A nanobody against a chalcone isomerase domain-containing protein from Kiloniella

A surface that mixes exposed hydrophobic groups with charges poses a double problem: a partner must cover the former without stripping water from the latter and leaving them unpaired. The site on this Kiloniella chalcone isomerase domain-containing protein was such a surface, with aromatic and aliphatic side chains on two strands and their connecting loop, near a helix bearing both acidic and basic groups.

The target sequence was: MSSPATGNELVAKHVPSAQAVGKGRLSILFWDVYDAVLLAPNGQWNIAPPFALSLTYLRDINGRDIADKSAEEIRNLGLDDEVKLAAWHNQMLNIFPDVKEGTNLTGIYAENGESIFFHKDKEIGRISDPDFGRYFFDIWLNPKTSAPQLRAKLLGQS

The starting nanobody was: QLQLVETGGGLVKPGGSLRLSCVVSGFTSSNYILAWVRQAPGKELEWVSSINGDDGEAYYEDSVKGRFTISTDNAKNTLYLQMSSLKPEDTAVYYCARGFLLGTIFEYWGQGTQVTVSS

Every structure and outcome here reflects a computational prediction of the interface, not a laboratory measurement. Numbering runs sequentially along each chain rather than by an antibody scheme, and residues belong to the nanobody unless marked as the target's.

At the start, Ile33, Trp47, Leu101 and several CDR2 residues gathered around target Phe30 and Trp31. CDR1 hydrogen-bonded to target Asp65, Asp55 and Glu57 paired with target Arg59, and Glu107 paired with target Lys69. Each step edited the current lead, and only improvements were carried forward.

With serine in place of Asn31, the predicted grip on the target was looser than before. In CDR1, asparagine had lain against target Ile61 and hydrogen-bonded to target Asp65. Serine may have been too short in this setting, but the variant could not be placed reliably.

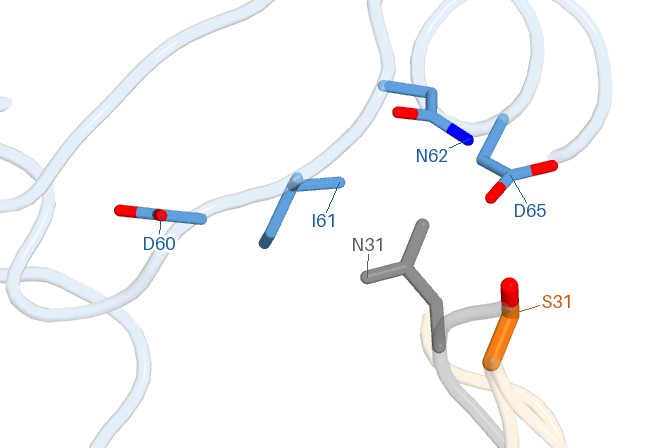
Serine in place of Asn31, overlaid on the earlier pose, with the old side chain gray, the new one orange, and target residues including Ile61 and Asp65 blue. In every panel, a dashed line is a polar contact in that particular model; the text follows the consensus of the predictions, so the two can differ.

The computed outcome of serine in place of Phe100 and glycine in place of Thr104 was a gain in binding. Both CDR3 positions only grazed the target before and after, but the Gly103 backbone acquired a hydrogen bond to target Lys69. Smaller residues perhaps let the loop settle better. This variant became the current lead.

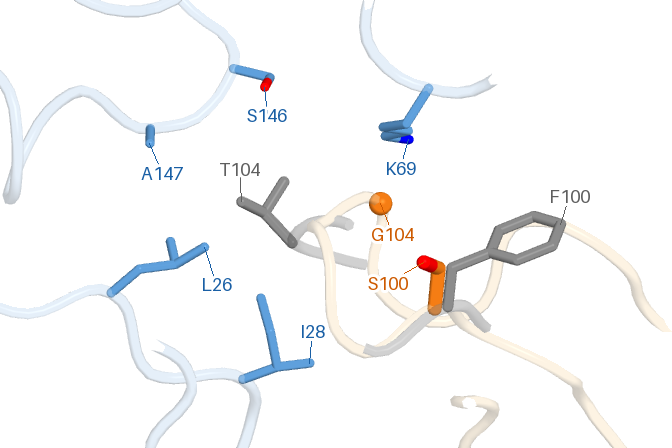
Serine in place of Phe100 and glycine in place of Thr104, with target Ile28, Lys69 and Ser146.

Aspartate in place of Ile33, with alanine in place of Gly103, yielded a far looser predicted binder. Ile33 had rested on target Ile28 and Trp31, and Gly103 had supplied the new backbone bond. No dependable pose emerged. A charge against hydrophobic surface was a plausible cause, although the edits were not separated.

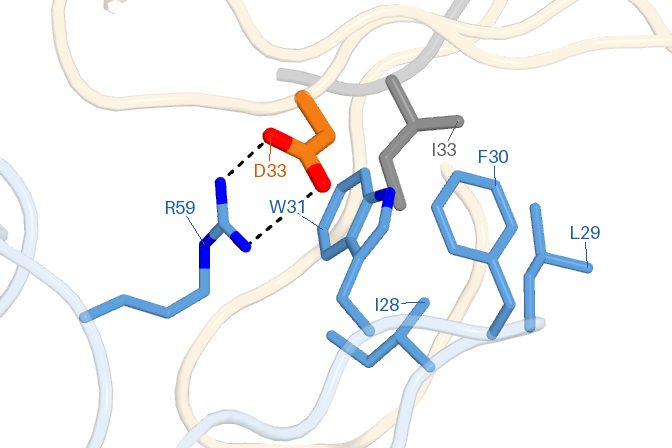
Aspartate in place of Ile33, with target Ile28, Phe30 and Trp31.

The next step put phenylalanine in place of Ser100, threonine in place of Leu101 and aspartate in place of Glu107, and the modelled grip was far looser. Leu101 had covered target Trp31 and Val33, while Glu107 had paired with target Lys69. With the pose uncertain, the loss could not be traced to any one of these CDR3 edits.

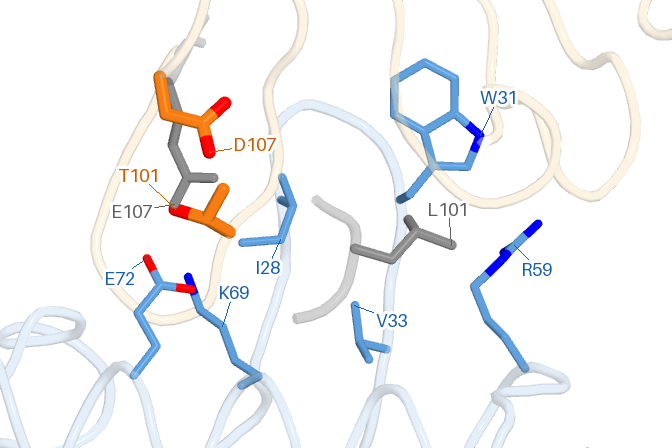
Threonine in place of Leu101 and aspartate in place of Glu107, overlaid on the earlier pose, with target Trp31, Val33 and Lys69.

The outcome of glutamate in place of Asn52 and phenylalanine in place of Tyr59 was no real change in predicted binding. In CDR2, Phe59 still covered target Phe30 and Trp31, and Glu52 formed a salt bridge with target Arg59. However, Asp55 lost its bridge to that arginine and Glu57 its hydrogen bond to target Trp31, suggesting an even exchange. Neither edit was kept.

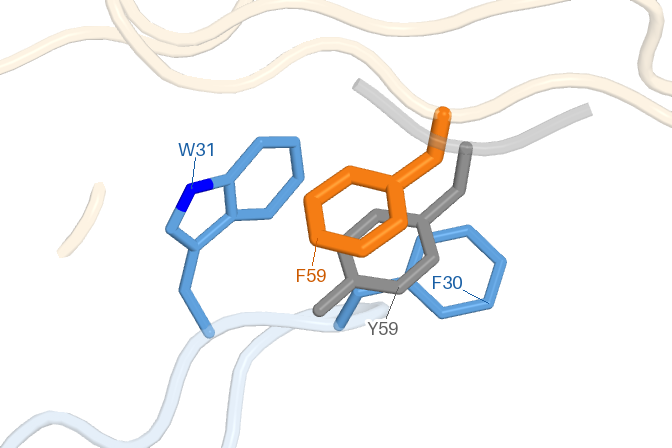
Phenylalanine in place of Tyr59, with target Phe30 and Trp31.

Serine in place of both Asn31 and Asn52, with tyrosine in place of Ile105, yielded a tighter predicted binder, which became the current lead. The serines preserved their predecessors' contacts, and Tyr105 found no consistent partner. Elsewhere, Ser29 bonded to target Asp65, Asp54 paired with target Arg59, and Glu57 settled against target Trp31. Since Ser31 alone had been unfavorable, its companions apparently offset or altered its effect.

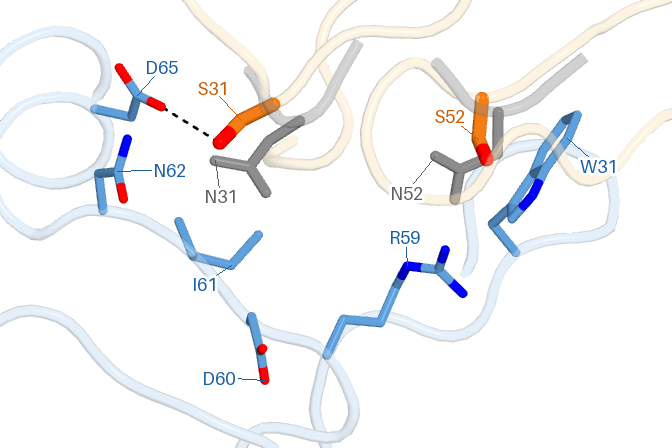
Serine in place of Asn31 and Asn52, with target Trp31, Arg59 and Asp65.

With alanine in place of Ile51, the computed grip was no tighter or looser than before. Either residue at this CDR2 position merely brushed target Trp31, so the side chain seemed to matter little to recognition. Isoleucine was retained.

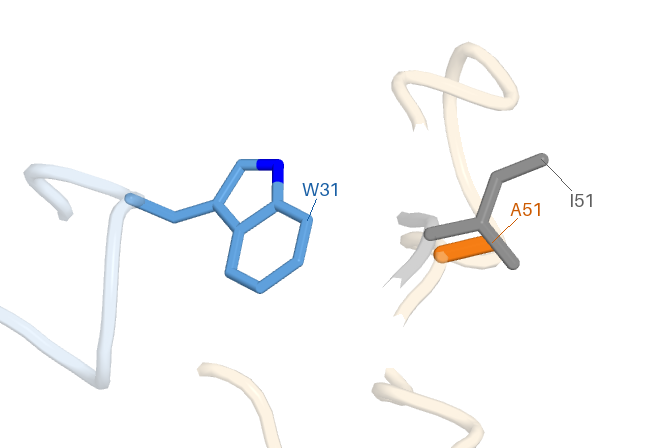
Alanine in place of Ile51, with target Trp31.

The predicted outcome of tryptophan in place of Tyr59 and histidine in place of Gly104 was a loss of binding. Trp59 still met target Phe30 and Trp31, and His104 reached target Ser146, but Glu57 no longer lay against target Trp31. Either larger side chain might have disturbed the fit.

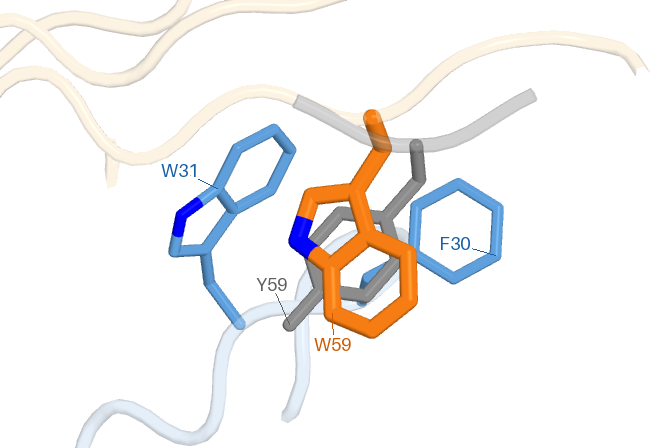
Tryptophan in place of Tyr59, with target Phe30 and Trp31.

Phenylalanine in place of Ser100, applied alone, yielded a far looser binder in the prediction. The ring only skimmed target Ile28, Asp65 and Lys69, while Glu57 lost its hold on target Trp31 and Arg59. Bulk at this point in CDR3 apparently unsettled CDR2 while offering little in return.

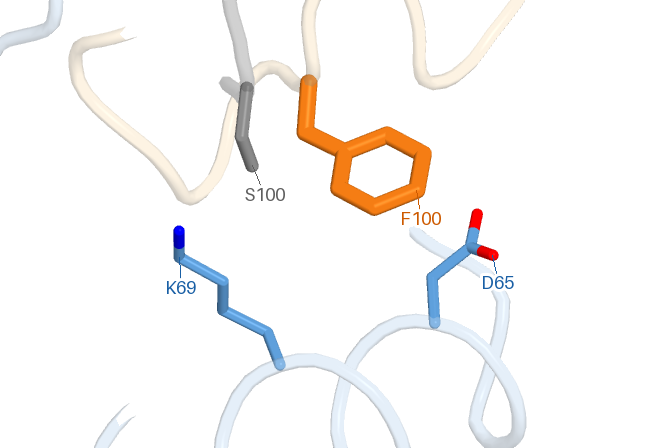
Phenylalanine in place of Ser100, with target Asp65 and Lys69.

With asparagine in place of Ser52, phenylalanine in place of Ser100 and aspartate in place of Glu107, the expected grip was looser than the current lead's. Asn52 stayed against target Trp31, and the phenyl ring now pressed on target Asp65 and Lys69. Salt bridges from position 107 to target Lys69 and from Asp54 to target Arg59 disappeared, which may have outweighed the added packing.

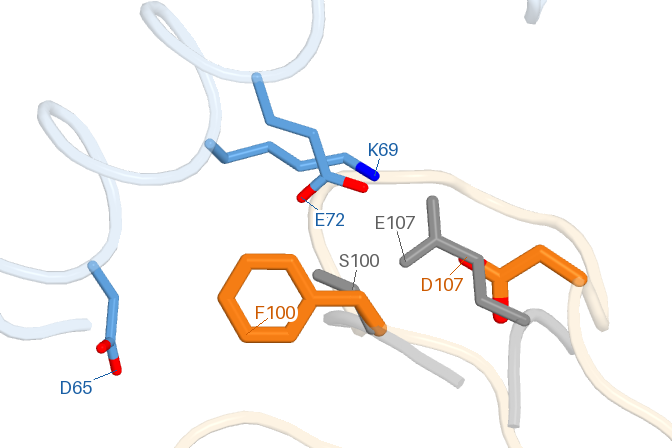
Phenylalanine in place of Ser100 and aspartate in place of Glu107, with target Asp65, Lys69 and Glu72.

The outcome of aspartate in place of Ser52 and leucine in place of Gly103 was a predicted gain in binding. Where glycine had offered almost no contact, Leu103 lay against target Glu73, Ile139, Ser146 and Ala147. Asp52 remained on target Trp31 and paired with target Arg59, which Asp55 and Glu57 released. The pose shifted, Leu101 reached target Val33 and Ile61, and the Leu102 backbone bonded to target Tyr34. Broader burial of CDR3 plausibly helped, though neither edit was tested alone. Both entered the current lead.

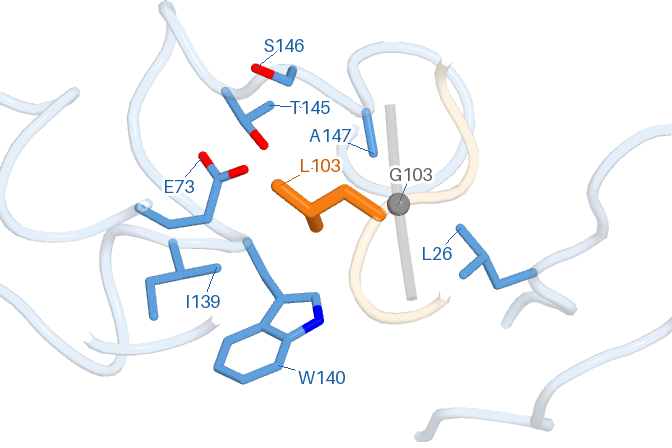
Leucine in place of Gly103, with target Glu73, Ile139, Ser146 and Ala147.

Arginine in place of Ile33, with tyrosine in place of Gly104, yielded a far looser modelled binder that had no reliable pose. Arginine brought a charge where isoleucine had covered target Ile28 and Trp31, and tyrosine added a ring where glycine had skirted the target strand from Leu26 to Ile28. Either could have spoiled the fit.

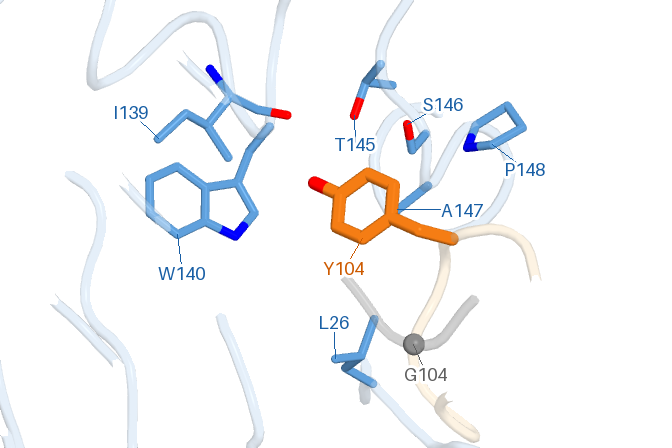
Tyrosine in place of Gly104, overlaid on the earlier pose, with target Leu26, Ile139 and Trp140.

With valine in place of Ser31, phenylalanine in place of Leu102 and valine in place of Leu103, the predicted grip was far looser. Valine lacked the hydroxyl of Ser31, which had bonded to target Asp65 and the backbone of target Asn62. Leu102 had fitted against target Lys69, Ile139 and Trp140, beside Leu103. Hydrophobic replacements of different shape may have fitted poorly, but the uncertain pose left the cause open.

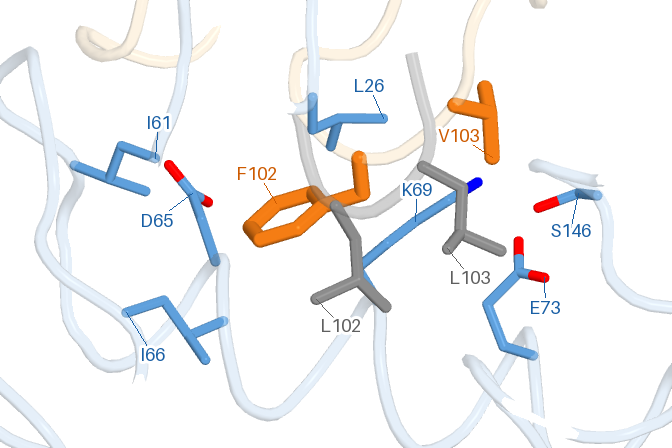
Phenylalanine in place of Leu102 and valine in place of Leu103, with target Leu26, Lys69 and Glu73.

The computed outcome of aspartate in place of Glu107, on its own, was a gain in binding. The shorter acid kept the salt bridge to target Lys69 and stayed near target Glu72, but no longer approached target Glu73, probably easing repulsion. Tyr105 also bonded to target Lys69, and Trp47 reached target Leu29. An edit previously seen only in losing combinations thus joined the current lead.

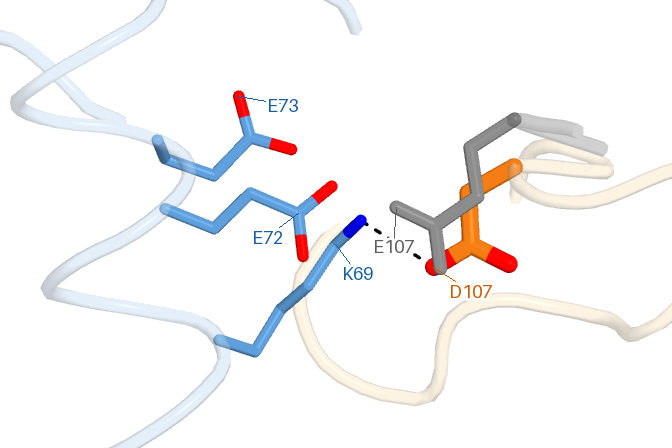
Aspartate in place of Glu107, with target Lys69, Glu72 and Glu73.

Threonine in place of Ile51, with alanine in place of Gly104, yielded a far looser predicted binder. Position 51 remained marginal and Ala104 met target Leu26, but Tyr32 lost its bond to target Asp65 and Phe106 left target Ile28. The earlier tolerance of alanine at 51 cast suspicion on the new methyl at 104, although a polar threonine could have carried its own cost.

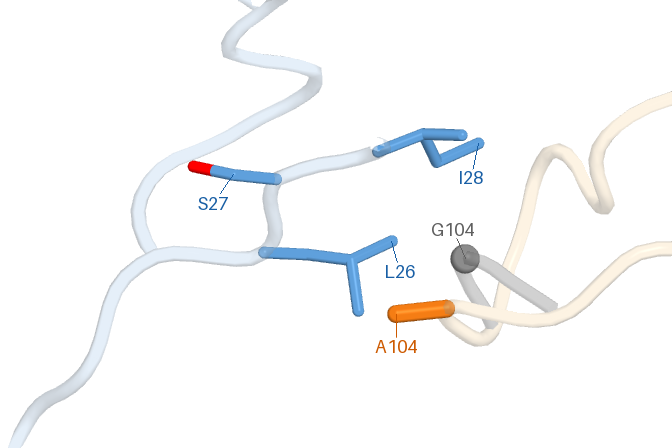
Alanine in place of Gly104, with target Leu26, Ser27 and Ile28.

With leucine in place of Tyr32 and glycine in place of Tyr108, the modelled grip was looser. Each tyrosine had combined packing with a hydrogen bond, Tyr32 of CDR1 at target Asp65 and Tyr108 of CDR3 at target Glu72. Neither replacement held a lasting contact, which likely explained the loss.

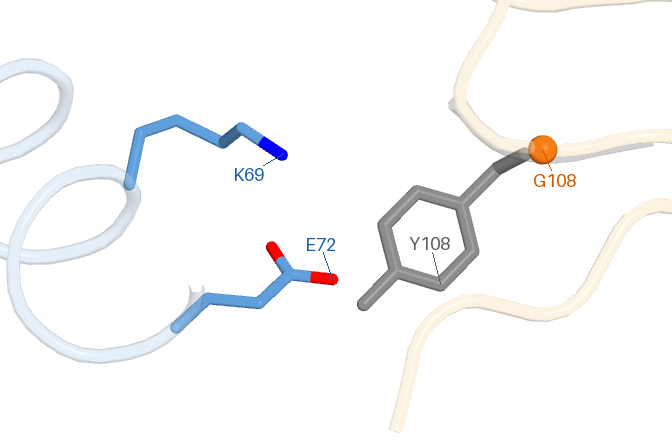
Glycine in place of Tyr108, with target Lys69 and Glu72.

The outcome of methionine in place of Glu57 and leucine in place of Tyr105 was a large loss of predicted binding. Glu57 had hydrogen-bonded to target Trp31, and Tyr105 to target Lys69 and Glu73 while resting on target Ser146. Their nonpolar replacements scarcely reached the target, and Tyr32 lost its bond to target Asp65 as Ser31 gained one. The missing polar contacts were the probable cost.

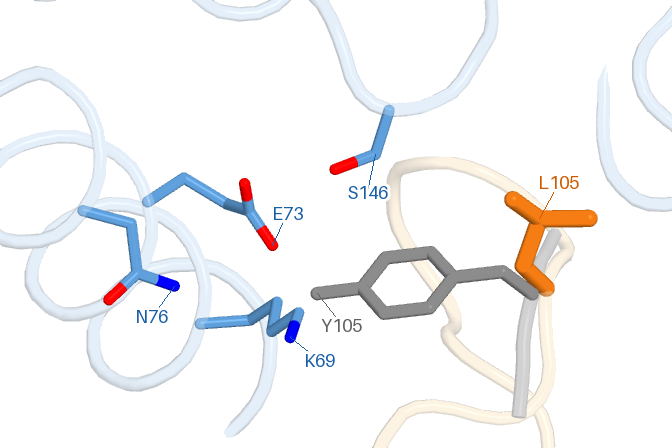
Leucine in place of Tyr105, with target Lys69, Glu73 and Ser146.

The best design overall came from the step that put aspartate alone in place of Glu107. It differed from the start by Ser31, Asp52, Ser100, Leu103, Gly104, Tyr105 and Asp107, and was predicted to bind far better, through a confidently modelled interface.

Its sequence was: QLQLVETGGGLVKPGGSLRLSCVVSGFTSSSYILAWVRQAPGKELEWVSSIDGDDGEAYYEDSVKGRFTISTDNAKNTLYLQMSSLKPEDTAVYYCARGSLLLGYFDYWGQGTQVTVSS

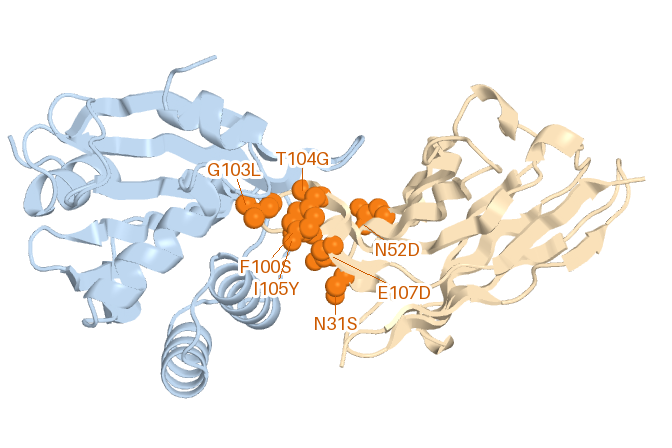
The whole final complex, with the target pale blue, the nanobody pale orange, and side chains that differ from the start as orange spheres.

The predictions favored a binder that enclosed the target's hydrophobic stretch from Ile28 to Trp31 with aliphatic Ile33, small Ser50 and aromatic Trp47, Tyr59 and Phe106. Acids suited the rim, where Asp52 paired with target Arg59 and Glu57 bonded to target Trp31. In CDR3, leucines at 101 to 103 carried the packing, flanked by a small serine at 100 and glycine at 104. Along the target's charged helix, the favored side chains were hydrogen-bonding tyrosines at 32, 105 and 108, and a short acid at 107 that reached target Lys69 while avoiding target Glu73.

The clearest thing to avoid was phenylalanine at 100. On the weaker evidence of combined edits, the predictions also disfavored a charge at 33, larger residues at 104, reshaping of the leucine run, and removal of the polar groups that bonded to the target's Trp31 and charged helix.